The surface this binder covers is a patch where several helices of the target meet the loops between them. It offers a mixed chemistry: positively charged lysines, polar side chains, stretches of accessible backbone, and a few hydrophobic residues. The target is a DUF6884 domain-containing protein from Capnocytophaga sp. oral taxon 336, and the binder is a 69-residue minibinder. None of the binders described here was ever made or tested; the structures and the effects on binding are all computed predictions.

Target sequence: MNCKMRTIVLISCASQKEDSKMEAEKIYKSTLFKKSLAYAKKLKPDAIYILSALHHLLPLDRVTAPYNLTLNTMSKKERTEWGKKVVEQLKQVANLEKDTFVVLAGENYLTPIQSHLKHLELPLKGMKIGERLQFLTNKTA

Starting binder sequence: QLPEAFKRFGPKMQAKLLEDAEDFFSYLKEFGEGPTMEEAIGEFLDAIEFDDEFVKEGLAEVWDRYMAQ

In silico complex, binder last:
Amino acid sequence: MNCKMRTIVLISCASQKEDSKMEAEKIYKSTLFKKSLAYAKKLKPDAIYILSALHHLLPLDRVTAPYNLTLNTMSKKERTEWGKKVVEQLKQVANLEKDTFVVLAGENYLTPIQSHLKHLELPLKGMKIGERLQFLTNKTA
Amino acid sequence: QLPEAFKRFGPKMQAKLLEDAEDFFSYLKEFGEGPTMEEAIGEFLDAIEFDDEFVKEGLAEVWDRYMAQ
């Protein structure tokens, strides 16, 4: 009996946001976020979620007000607590043992959740930001 | 040329910040991406995962060097 595993893409949020509430996928102004989302959609995954410093696991279509919070200014303890909440939410929408997670995020967002994800793919691993942008541009052209 | 604000960090971090900044701004210059300086700095800080005022100051200097031609 063969069952296809699900593919779920996780994209970290960005600090630069639009000025008014809107769907989460539209609120982040970062070029890296926009290109990551385009790449994620090209993979035709079963789901895409945003890793939000404030909202934890954030669906693309959730209406979200602009906010000023980032894991990059959190302590290690605070990032760990953030990760616990994300994992709790992931358990409600995914199978952490069977599903494949493609993660387009930096270390501060990845590290708190990484050990809970059995099948993990990191397409941008080891790349500087210019290299990431080039890779994503090439994959979505 | 090392930005003055980057001199507050050790030599290894200075070199890393400069290399990463040059990599990013070279991409922006080559491909005509059009963020403001503030947007580019914010995006860089997101990517290196280190939000620091001296990094911001040094990035503004690097931006002027690369983007103000």

In the starting model, the binder's helix 2 ran beside target residues Lys128 to Gln134, its helix 3 met Ser15 and Ser30 to Leu32, and the loop after helix 3 reached Asn72, Glu107 and Asn108. This design was the first baseline. Each variant below was built on the baseline of its moment and compared with it.

Variant 1: positions 27, 47, 49 and 67

This variant combined Tyr27 to Phe, Ala47 to Asp, Glu49 to Asp and Met67 to Lys. Tyr27, on helix 2, packed against the target's Leu133 and Gln134 and hydrogen-bonded to Thr137. Ala47, on helix 3, touched Ile129, and its backbone bonded to Arg132. Glu49, in the following loop, packed on Asn72, Gly106, Glu107 and Asn108 and bonded to the backbone of the last two. Met67 had no steady contact.

The modelled interface deteriorated badly, and the baseline stayed. Asp47 and Asp49 formed new salt bridges with Arg132 and Arg79, but Phe27 lost the bond to Thr137 and Asp49 lost its grip on Glu107. Phe has no hydroxyl, which probably explains the first loss; the harm cannot be assigned to one mutation.

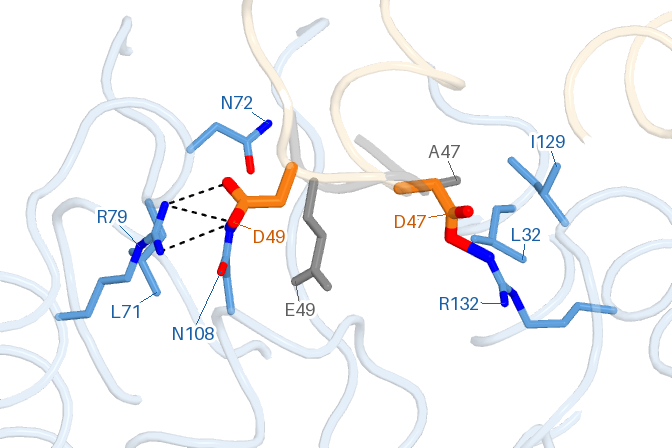
Close-up of Glu49 to Asp and Ala47 to Asp near target residues Asn72, Arg79, Asn108, Ile129 and Arg132, with old side chains gray, new ones orange and the target's blue. Here and below, any dashes link polar atoms that lie close in one sampled model; a bond that most other predictions lack is treated as absent in the text.

Variant 2: positions 24, 39 and 50

Here the mutations were Phe24 to His, Glu39 to Pro and Phe50 to Trp. Phe24, on helix 2, packed on the target's Ile129 and Leu133. Glu39, on helix 3, formed a salt bridge with Lys29, while Phe50, in the loop, had no steady contact.

Together they were predicted to be damaging, so the baseline was unchanged. His24 kept Ile129 but lost Leu133, Pro39 merely packed on Lys29, and Asp23 lost its contacts with Gly130. A likely contributor is that His is more polar than Phe and suits a hydrophobic contact less well.

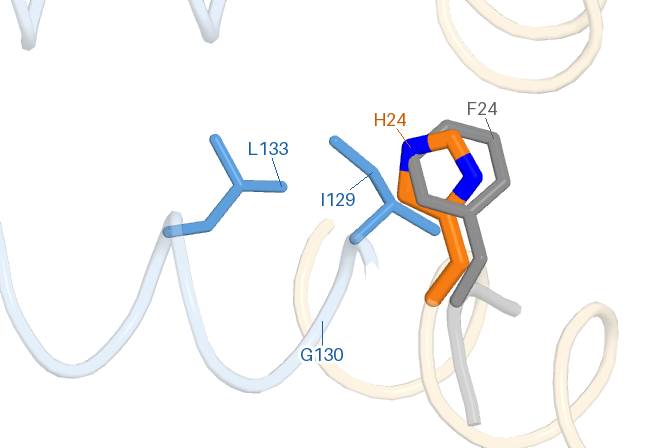
Close-up of Phe24 to His near target residues Ile129, Gly130 and Leu133.

Variant 3: position 49

Glu49 to Lys was tested alone. As before, Glu49 packed on Asn72, Gly106, Glu107 and Asn108 and hydrogen-bonded to the backbone of Glu107 and Asn108.

The prediction was strongly damaging, and the mutation was not carried forward. The model no longer settled on a reliable placement for the binder, so no new contacts can be read. Lys reverses the charge and lacks the carboxylate of Glu, which may be why the old bonds could not be kept.

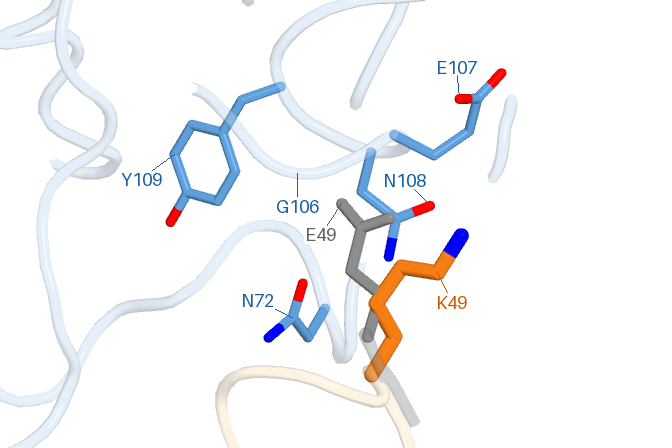
Close-up of Glu49 to Lys near target residues Asn72, Gly106, Glu107 and Asn108.

Variant 4: position 49 again

This time Glu49 became Leu, again as a single mutation, in place of the same packing and backbone hydrogen bonds.

The modelled interface once more deteriorated greatly, leaving the baseline as it was. Leu49 still packed on Asn72, Gly106, Glu107 and Asn108, yet its hydrogen bonds were gone, and Glu43 lost contact with Ile129. Because Leu is similar in size but cannot hydrogen-bond through its side chain, the polar contacts appear to matter more here than the packing.

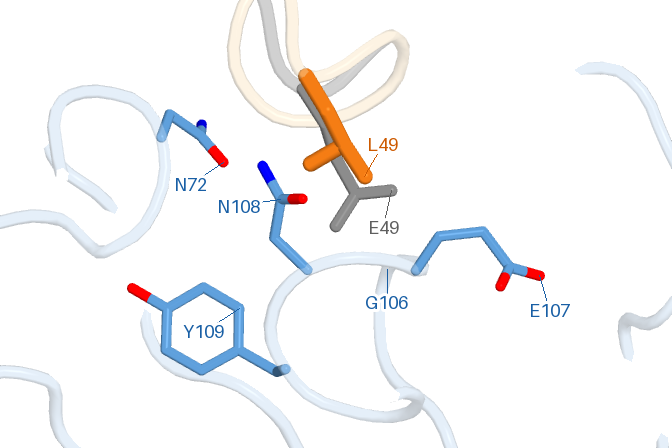
Close-up of Glu49 to Leu near target residues Asn72, Gly106, Glu107 and Asn108.

Variant 5: positions 25, 32, 42 and 49

The mutations were Phe25 to Tyr, Gly32 to Ser, Gly42 to Ala and Glu49 to Asp. Phe25 and Gly32 had no steady target contact; Gly42, on helix 3, only grazed Ser15 and Gln16. Glu49 held its usual place against Asn72 and the Gly106 to Asn108 stretch.

The combination was predicted to be damaging, and the baseline held. Ala42 now packed on Gln16, and Asp49 still bonded to the backbone of Glu107, but it lost Asn72. Elsewhere, the salt bridge from Glu33 to Lys35 disappeared. Asp keeps the charge but is shorter than Glu, which may have reduced its reach; the other mutations could also have contributed.

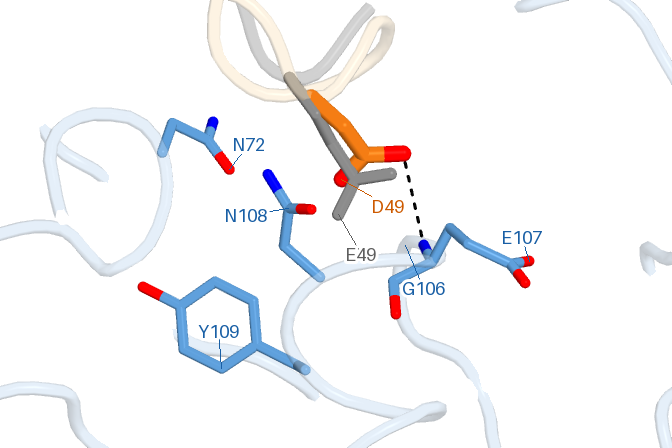
Close-up of Glu49 to Asp near target residues Asn72, Gly106, Glu107 and Asn108.

Variant 6: position 66

Tyr66 to Ile was a single mutation on helix 4, where Tyr66 had no steady contact with the target.

It was nonetheless predicted to be damaging, and Tyr66 was retained. Ile66 also touched nothing on the target. Leu28 gained Thr31 and Ile48 gained Ile129, while Glu19, Asp20 and Asp23 all stopped packing on Lys128. Those losses fit the outcome, but the contacts do not show how position 66 caused them.

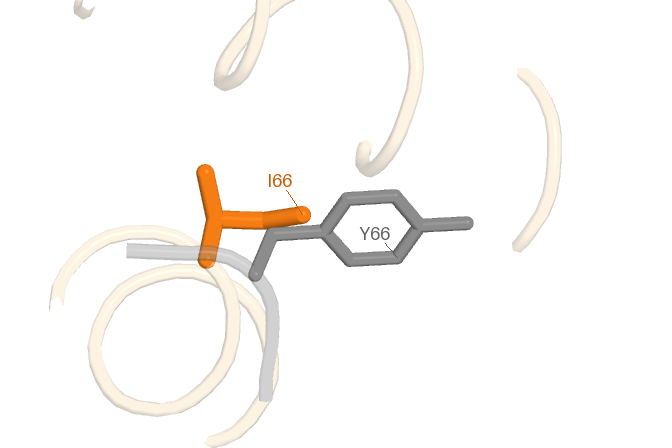
Close-up of Tyr66 to Ile, with no target residue near enough to be drawn.

Variant 7: positions 20, 23, 29 and 44

Four mutations were combined: Asp20 to Glu, Asp23 to Asn, Lys29 to Glu and Phe44 to Ile. On helix 2, Asp20 packed on Lys128, and Asp23 packed on Lys128 and Gly130 and bonded to the backbone of Gly130. Lys29 had no steady contact, and Phe44, on helix 3, only brushed Ile129.

This set was predicted to be advantageous, and the design carrying all four became the baseline. Glu20 added a hydrogen bond to the backbone of Ile129, while Asn23 bonded to the backbone of Ile129, Gly130 and Glu131. Glu is longer than Asp, and Asn is polar without a charge; both features probably suited this exposed backbone, though neither mutation was isolated.

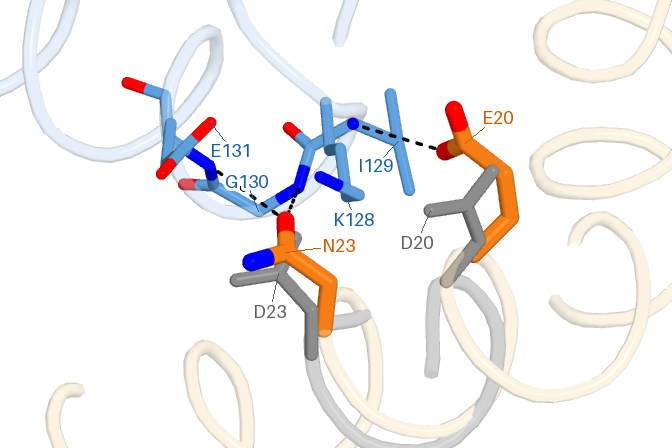
Close-up of Asp23 to Asn and Asp20 to Glu near target residues Lys128, Ile129, Gly130 and Glu131.

Variant 8: positions 33, 39, 43 and 46

To the new baseline came Glu33 to His, Glu39 to His, Glu43 to Thr and Asp46 to Asn. Glu33 formed a salt bridge with Lys35, and Glu39 lightly touched Gln16 and Lys29. Glu43 packed on Ser30, Thr31 and Ile129 and bonded to Ser30 and to the backbone of Thr31 and Leu32. Asp46 bonded to Ser15, through both its side chain and its backbone.

The modelled interface deteriorated severely, and all four were dropped. The complex had no dependable placement, so individual new contacts are unknown. Four acidic side chains vanished at once, which probably weakened the attraction to nearby lysines.

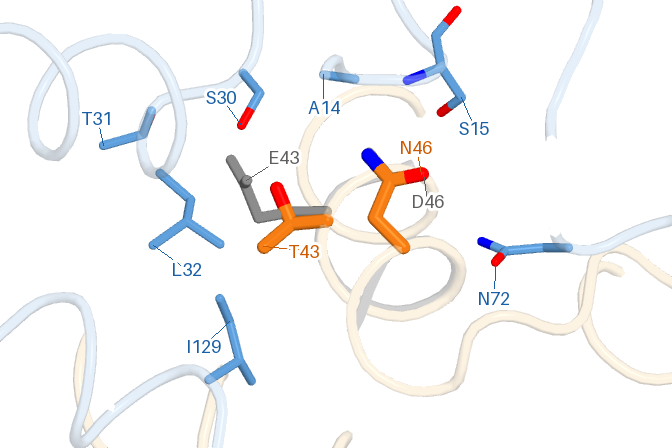
Close-up of Glu43 to Thr and Asp46 to Asn, laid onto the earlier design's pose, near target residues Ser15, Ser30, Thr31 and Leu32.

Variant 9: position 50

Phe50 to Ser was tried alone. In the baseline, this loop residue made only slight contact with Asn72.

The mutation was predicted to be highly damaging, and Phe50 stayed. No trustworthy arrangement of the complex emerged. Ser is small and polar where Phe is large and hydrophobic, so losing that bulk may have mattered, but the faint contact with Asn72 does not explain so large an effect.

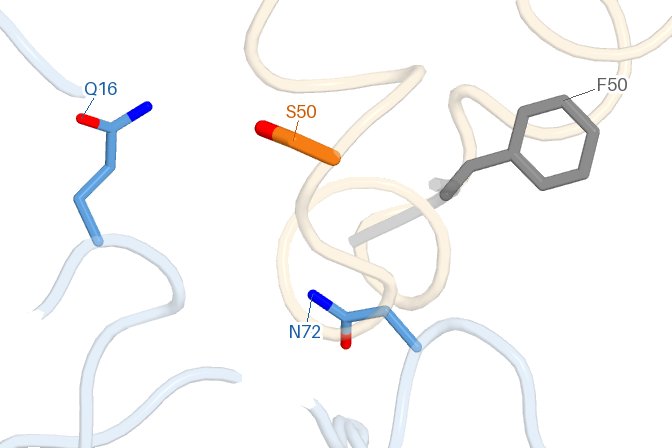
Close-up of Phe50 to Ser, laid onto the earlier design's pose, near target residues Gln16 and Asn72.

Variant 10: position 48

Ile48 to Val was a single, conservative mutation on helix 3, at a residue with no steady target contact.

It was predicted to be advantageous, and Val48 joined the baseline. Val48 itself still made no steady contact, but nearby Asp51 now packed on Thr70 and formed a backbone-to-backbone hydrogen bond with Asn72. Val is slightly smaller than Ile; that may have let the neighboring loop settle differently, although the contacts cannot prove it.

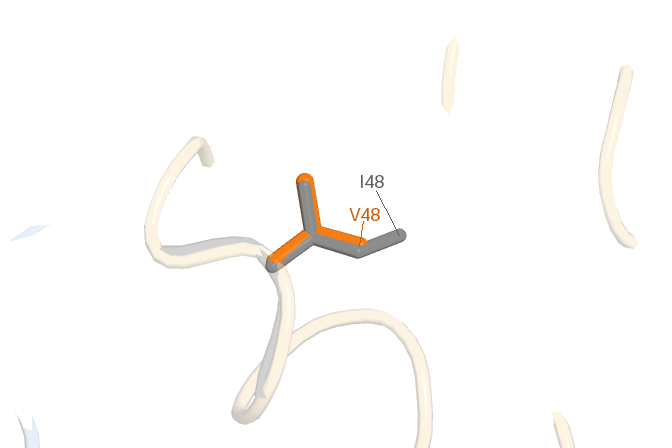
Close-up of Ile48 to Val, with no target residue near enough to be drawn.

Variant 11: positions 20, 23, 30 and 38

The mutations were Glu20 to Leu, Asn23 to Pro, Glu30 to Gln and Glu38 to Asp. Glu20 packed on Lys128 and bonded to the backbone of Ile129; Asn23 packed on Lys128 and Gly130 and bonded to the backbone of Ile129, Gly130 and Glu131. Glu30 bonded to Gln134, and the backbone of Glu38 bonded to Gln16.

The predicted result was much worse, and the baseline remained. Leu20, Pro23 and Gln30 had no steady contacts, and Asp38 scarcely met Gln16. Glu39 gained a salt bridge with Lys29, but Tyr27 lost Thr137 and Glu33 lost Lys35. Leu and Pro cannot make the side-chain hydrogen bonds of Glu and Asn, a probable part of the damage.

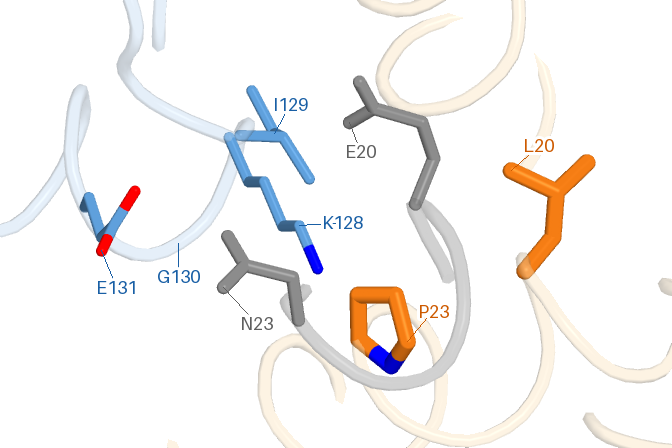
Close-up of Asn23 to Pro and Glu20 to Leu near target residues Lys128, Ile129, Gly130 and Glu131.

Variant 12: positions 19, 20 and 30

Three helix 2 residues changed: Glu19 to Gln, Glu20 to Ser and Glu30 to Asn. Glu19 and Glu20 packed on Lys128, Glu20 also bonded to the backbone of Ile129, and Glu30 bonded to Gln134.

The modelled interface deteriorated, so none was kept. Each new residue made only marginal contact with its old partners, and the bond from Tyr27 to Thr137 and the salt bridge from Glu33 to Lys35 were lost. Removing negative charge beside Lys128 probably contributed, but the three mutations cannot be separated.

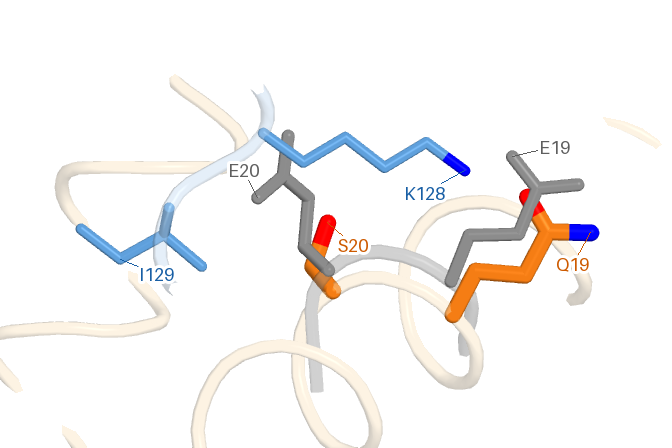
Close-up of Glu20 to Ser and Glu19 to Gln near target residues Lys128 and Ile129.

Variant 13: positions 33, 38, 50 and 51

This variant carried Glu33 to Met, Glu38 to Leu, Phe50 to His and Asp51 to Ser. Glu33 paired with Lys35, the backbone of Glu38 bonded to Gln16, and Phe50 lightly touched Asn72. Asp51 packed on Thr70, Asn72 and Thr73, with a backbone-to-backbone bond to Asn72.

Together the changes were predicted to be severely damaging, and the baseline survived intact. The binder could not be placed with confidence. Met has no charge to pair with Lys35, which may be one cause among several.

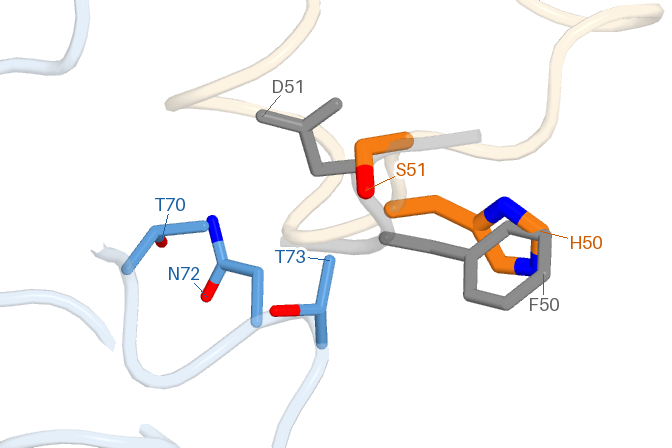
Close-up of Asp51 to Ser and Phe50 to His near target residues Thr70, Asn72 and Thr73.

Variant 14: positions 25, 35 and 50

The mutations were Phe25 to Lys, Pro35 to Ala and Phe50 to Leu. Neither Phe25, on helix 2, nor Pro35, in a loop, had steady target contact, and Phe50 had only its slight touch on Asn72.

The trio was predicted to be advantageous and entered the baseline together. Direct contacts hardly changed: Lys25 and Ala35 made none that were steady, and Leu50 still just reached Asn72. The contacts therefore do not explain the gain, though Leu did preserve hydrophobic character at position 50.

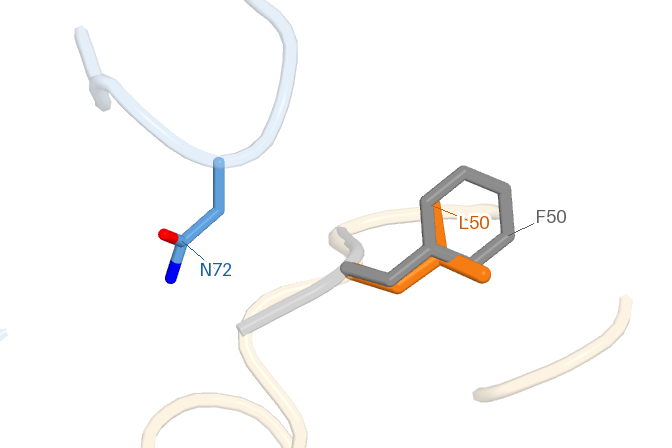
Close-up of Phe50 to Leu near target residue Asn72.

Variant 15: positions 20, 27 and 43

Glu20 to Phe, Tyr27 to Gln and Glu43 to Gln were combined. Glu20 held Lys128 and the backbone of Ile129. Tyr27 packed on Gly130, Leu133 and Gln134 and bonded to Thr137, while Glu43 packed on Ser30, Thr31 and Ile129 and bonded to the backbone of Thr31 and Leu32.

The modelled interface deteriorated drastically, and the baseline was kept. No reliable placement remained from which to read new contacts. The loss of two negative charges and one aromatic ring from contact positions is a plausible cause, with no way to divide the blame.

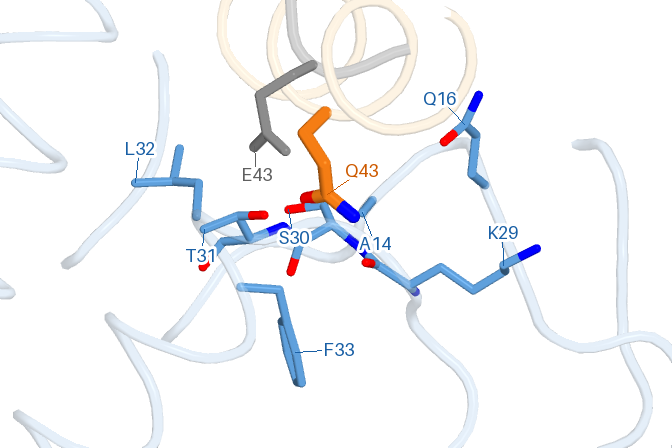
Close-up of Glu43 to Gln, laid onto the earlier design's pose, near target residues Ser30, Thr31 and Leu32.

Variant 16: position 49 once more

Glu49 to Ile was tested alone. Glu49 packed on Gly106, Glu107 and Asn108, its side chain bonded to the backbone of Glu107 and Asn108, and its own backbone also bonded to Asn108.

The mutation was predicted to be heavily damaging and was discarded. The binder shifted on the target, Ile49 packed on Arg132 instead, and Glu19 and Glu20 lost Lys128. Arg8 gained contact with Thr73, evidently without compensating. Ile cannot supply the side-chain hydrogen bonds of Glu, the likeliest reason for the change.

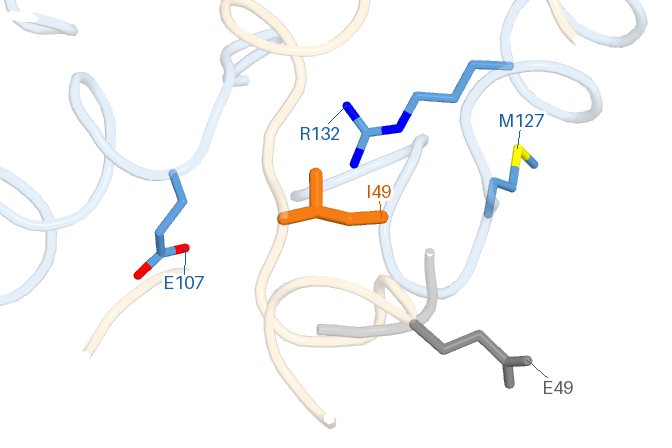
Close-up of Glu49 to Ile, with the old binder laid onto the new pose, near target residues Glu107, Met127 and Arg132.

Variant 17: positions 20, 23, 48 and 50

Glu20 to Asp, Asn23 to Asp, Val48 to Ile and Leu50 to Phe restored the starting residues at four positions. Glu20 and Asn23 both packed on Lys128 and bonded to nearby target backbone; Val48 had no steady contact, and Leu50 barely met Asn72.

The reversal was predicted to be damaging, and the baseline stood. Asp20 lost its contacts, and Asp23 exchanged its backbone bonds for a salt bridge with Lys128. Phe24 also lost Ile129 and Leu133. The shorter Asp20 probably reached less well, but the four effects remain entangled.

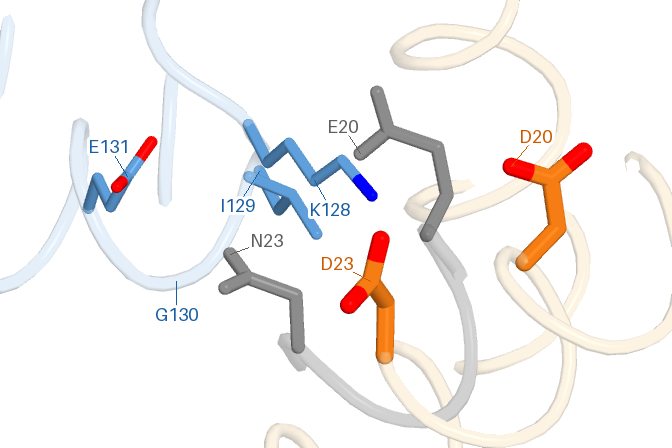
Close-up of Asn23 to Asp and Glu20 to Asp near target residues Lys128, Ile129, Gly130 and Glu131.

The overall best design was therefore the one from variant 14, predicted to be far better than the start. It carried Asp20 to Glu, Asp23 to Asn, Phe25 to Lys, Lys29 to Glu, Pro35 to Ala, Phe44 to Ile, Ile48 to Val and Phe50 to Leu.

Final binder sequence: QLPEAFKRFGPKMQAKLLEEAENFKSYLEEFGEGATMEEAIGEILDAVELDDEFVKEGLAEVWDRYMAQ

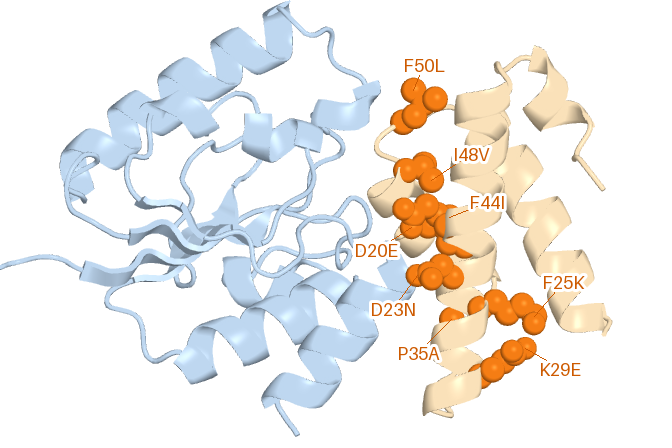
The whole final complex, with the target pale blue, the binder pale orange and the side chains that differ from the start shown as orange spheres.

What this target wants from a binder

The clearest preference in the predictions was for Glu at position 49. Lys, Leu and Ile each failed badly alone, and Asp appeared only in combinations that did worse. This loop favored a side chain with both the length and the carboxylate to bond to the backbone of Glu107 and Asn108.

On helix 2, the predictions favored Glu20 and Asn23 beside Lys128 and the backbone from Ile129 to Glu131, with Glu19 adding negative charge. Phe24 and Tyr27 supplied hydrophobic and aromatic contact near Leu133, and Tyr27 also bonded to Thr137. On helix 3, Glu43 and Asp46 served the polar stretch at Ser15 and Ser30 to Leu32, while Glu33, in the loop before it, paired with Lys35. Replacements at all these positions were tested only in groups, so their separate importance remains uncertain.

Residues without direct contact deserved care too. Tyr66 was favored over Ile, and Val48 over Ile in the one single test. At position 50, Ser was strongly disfavored alone, and Leu was part of a successful group. The predictions advise against trading the acidic contact residues for neutral or hydrophobic ones, and against judging a mutation only by the contacts it makes itself.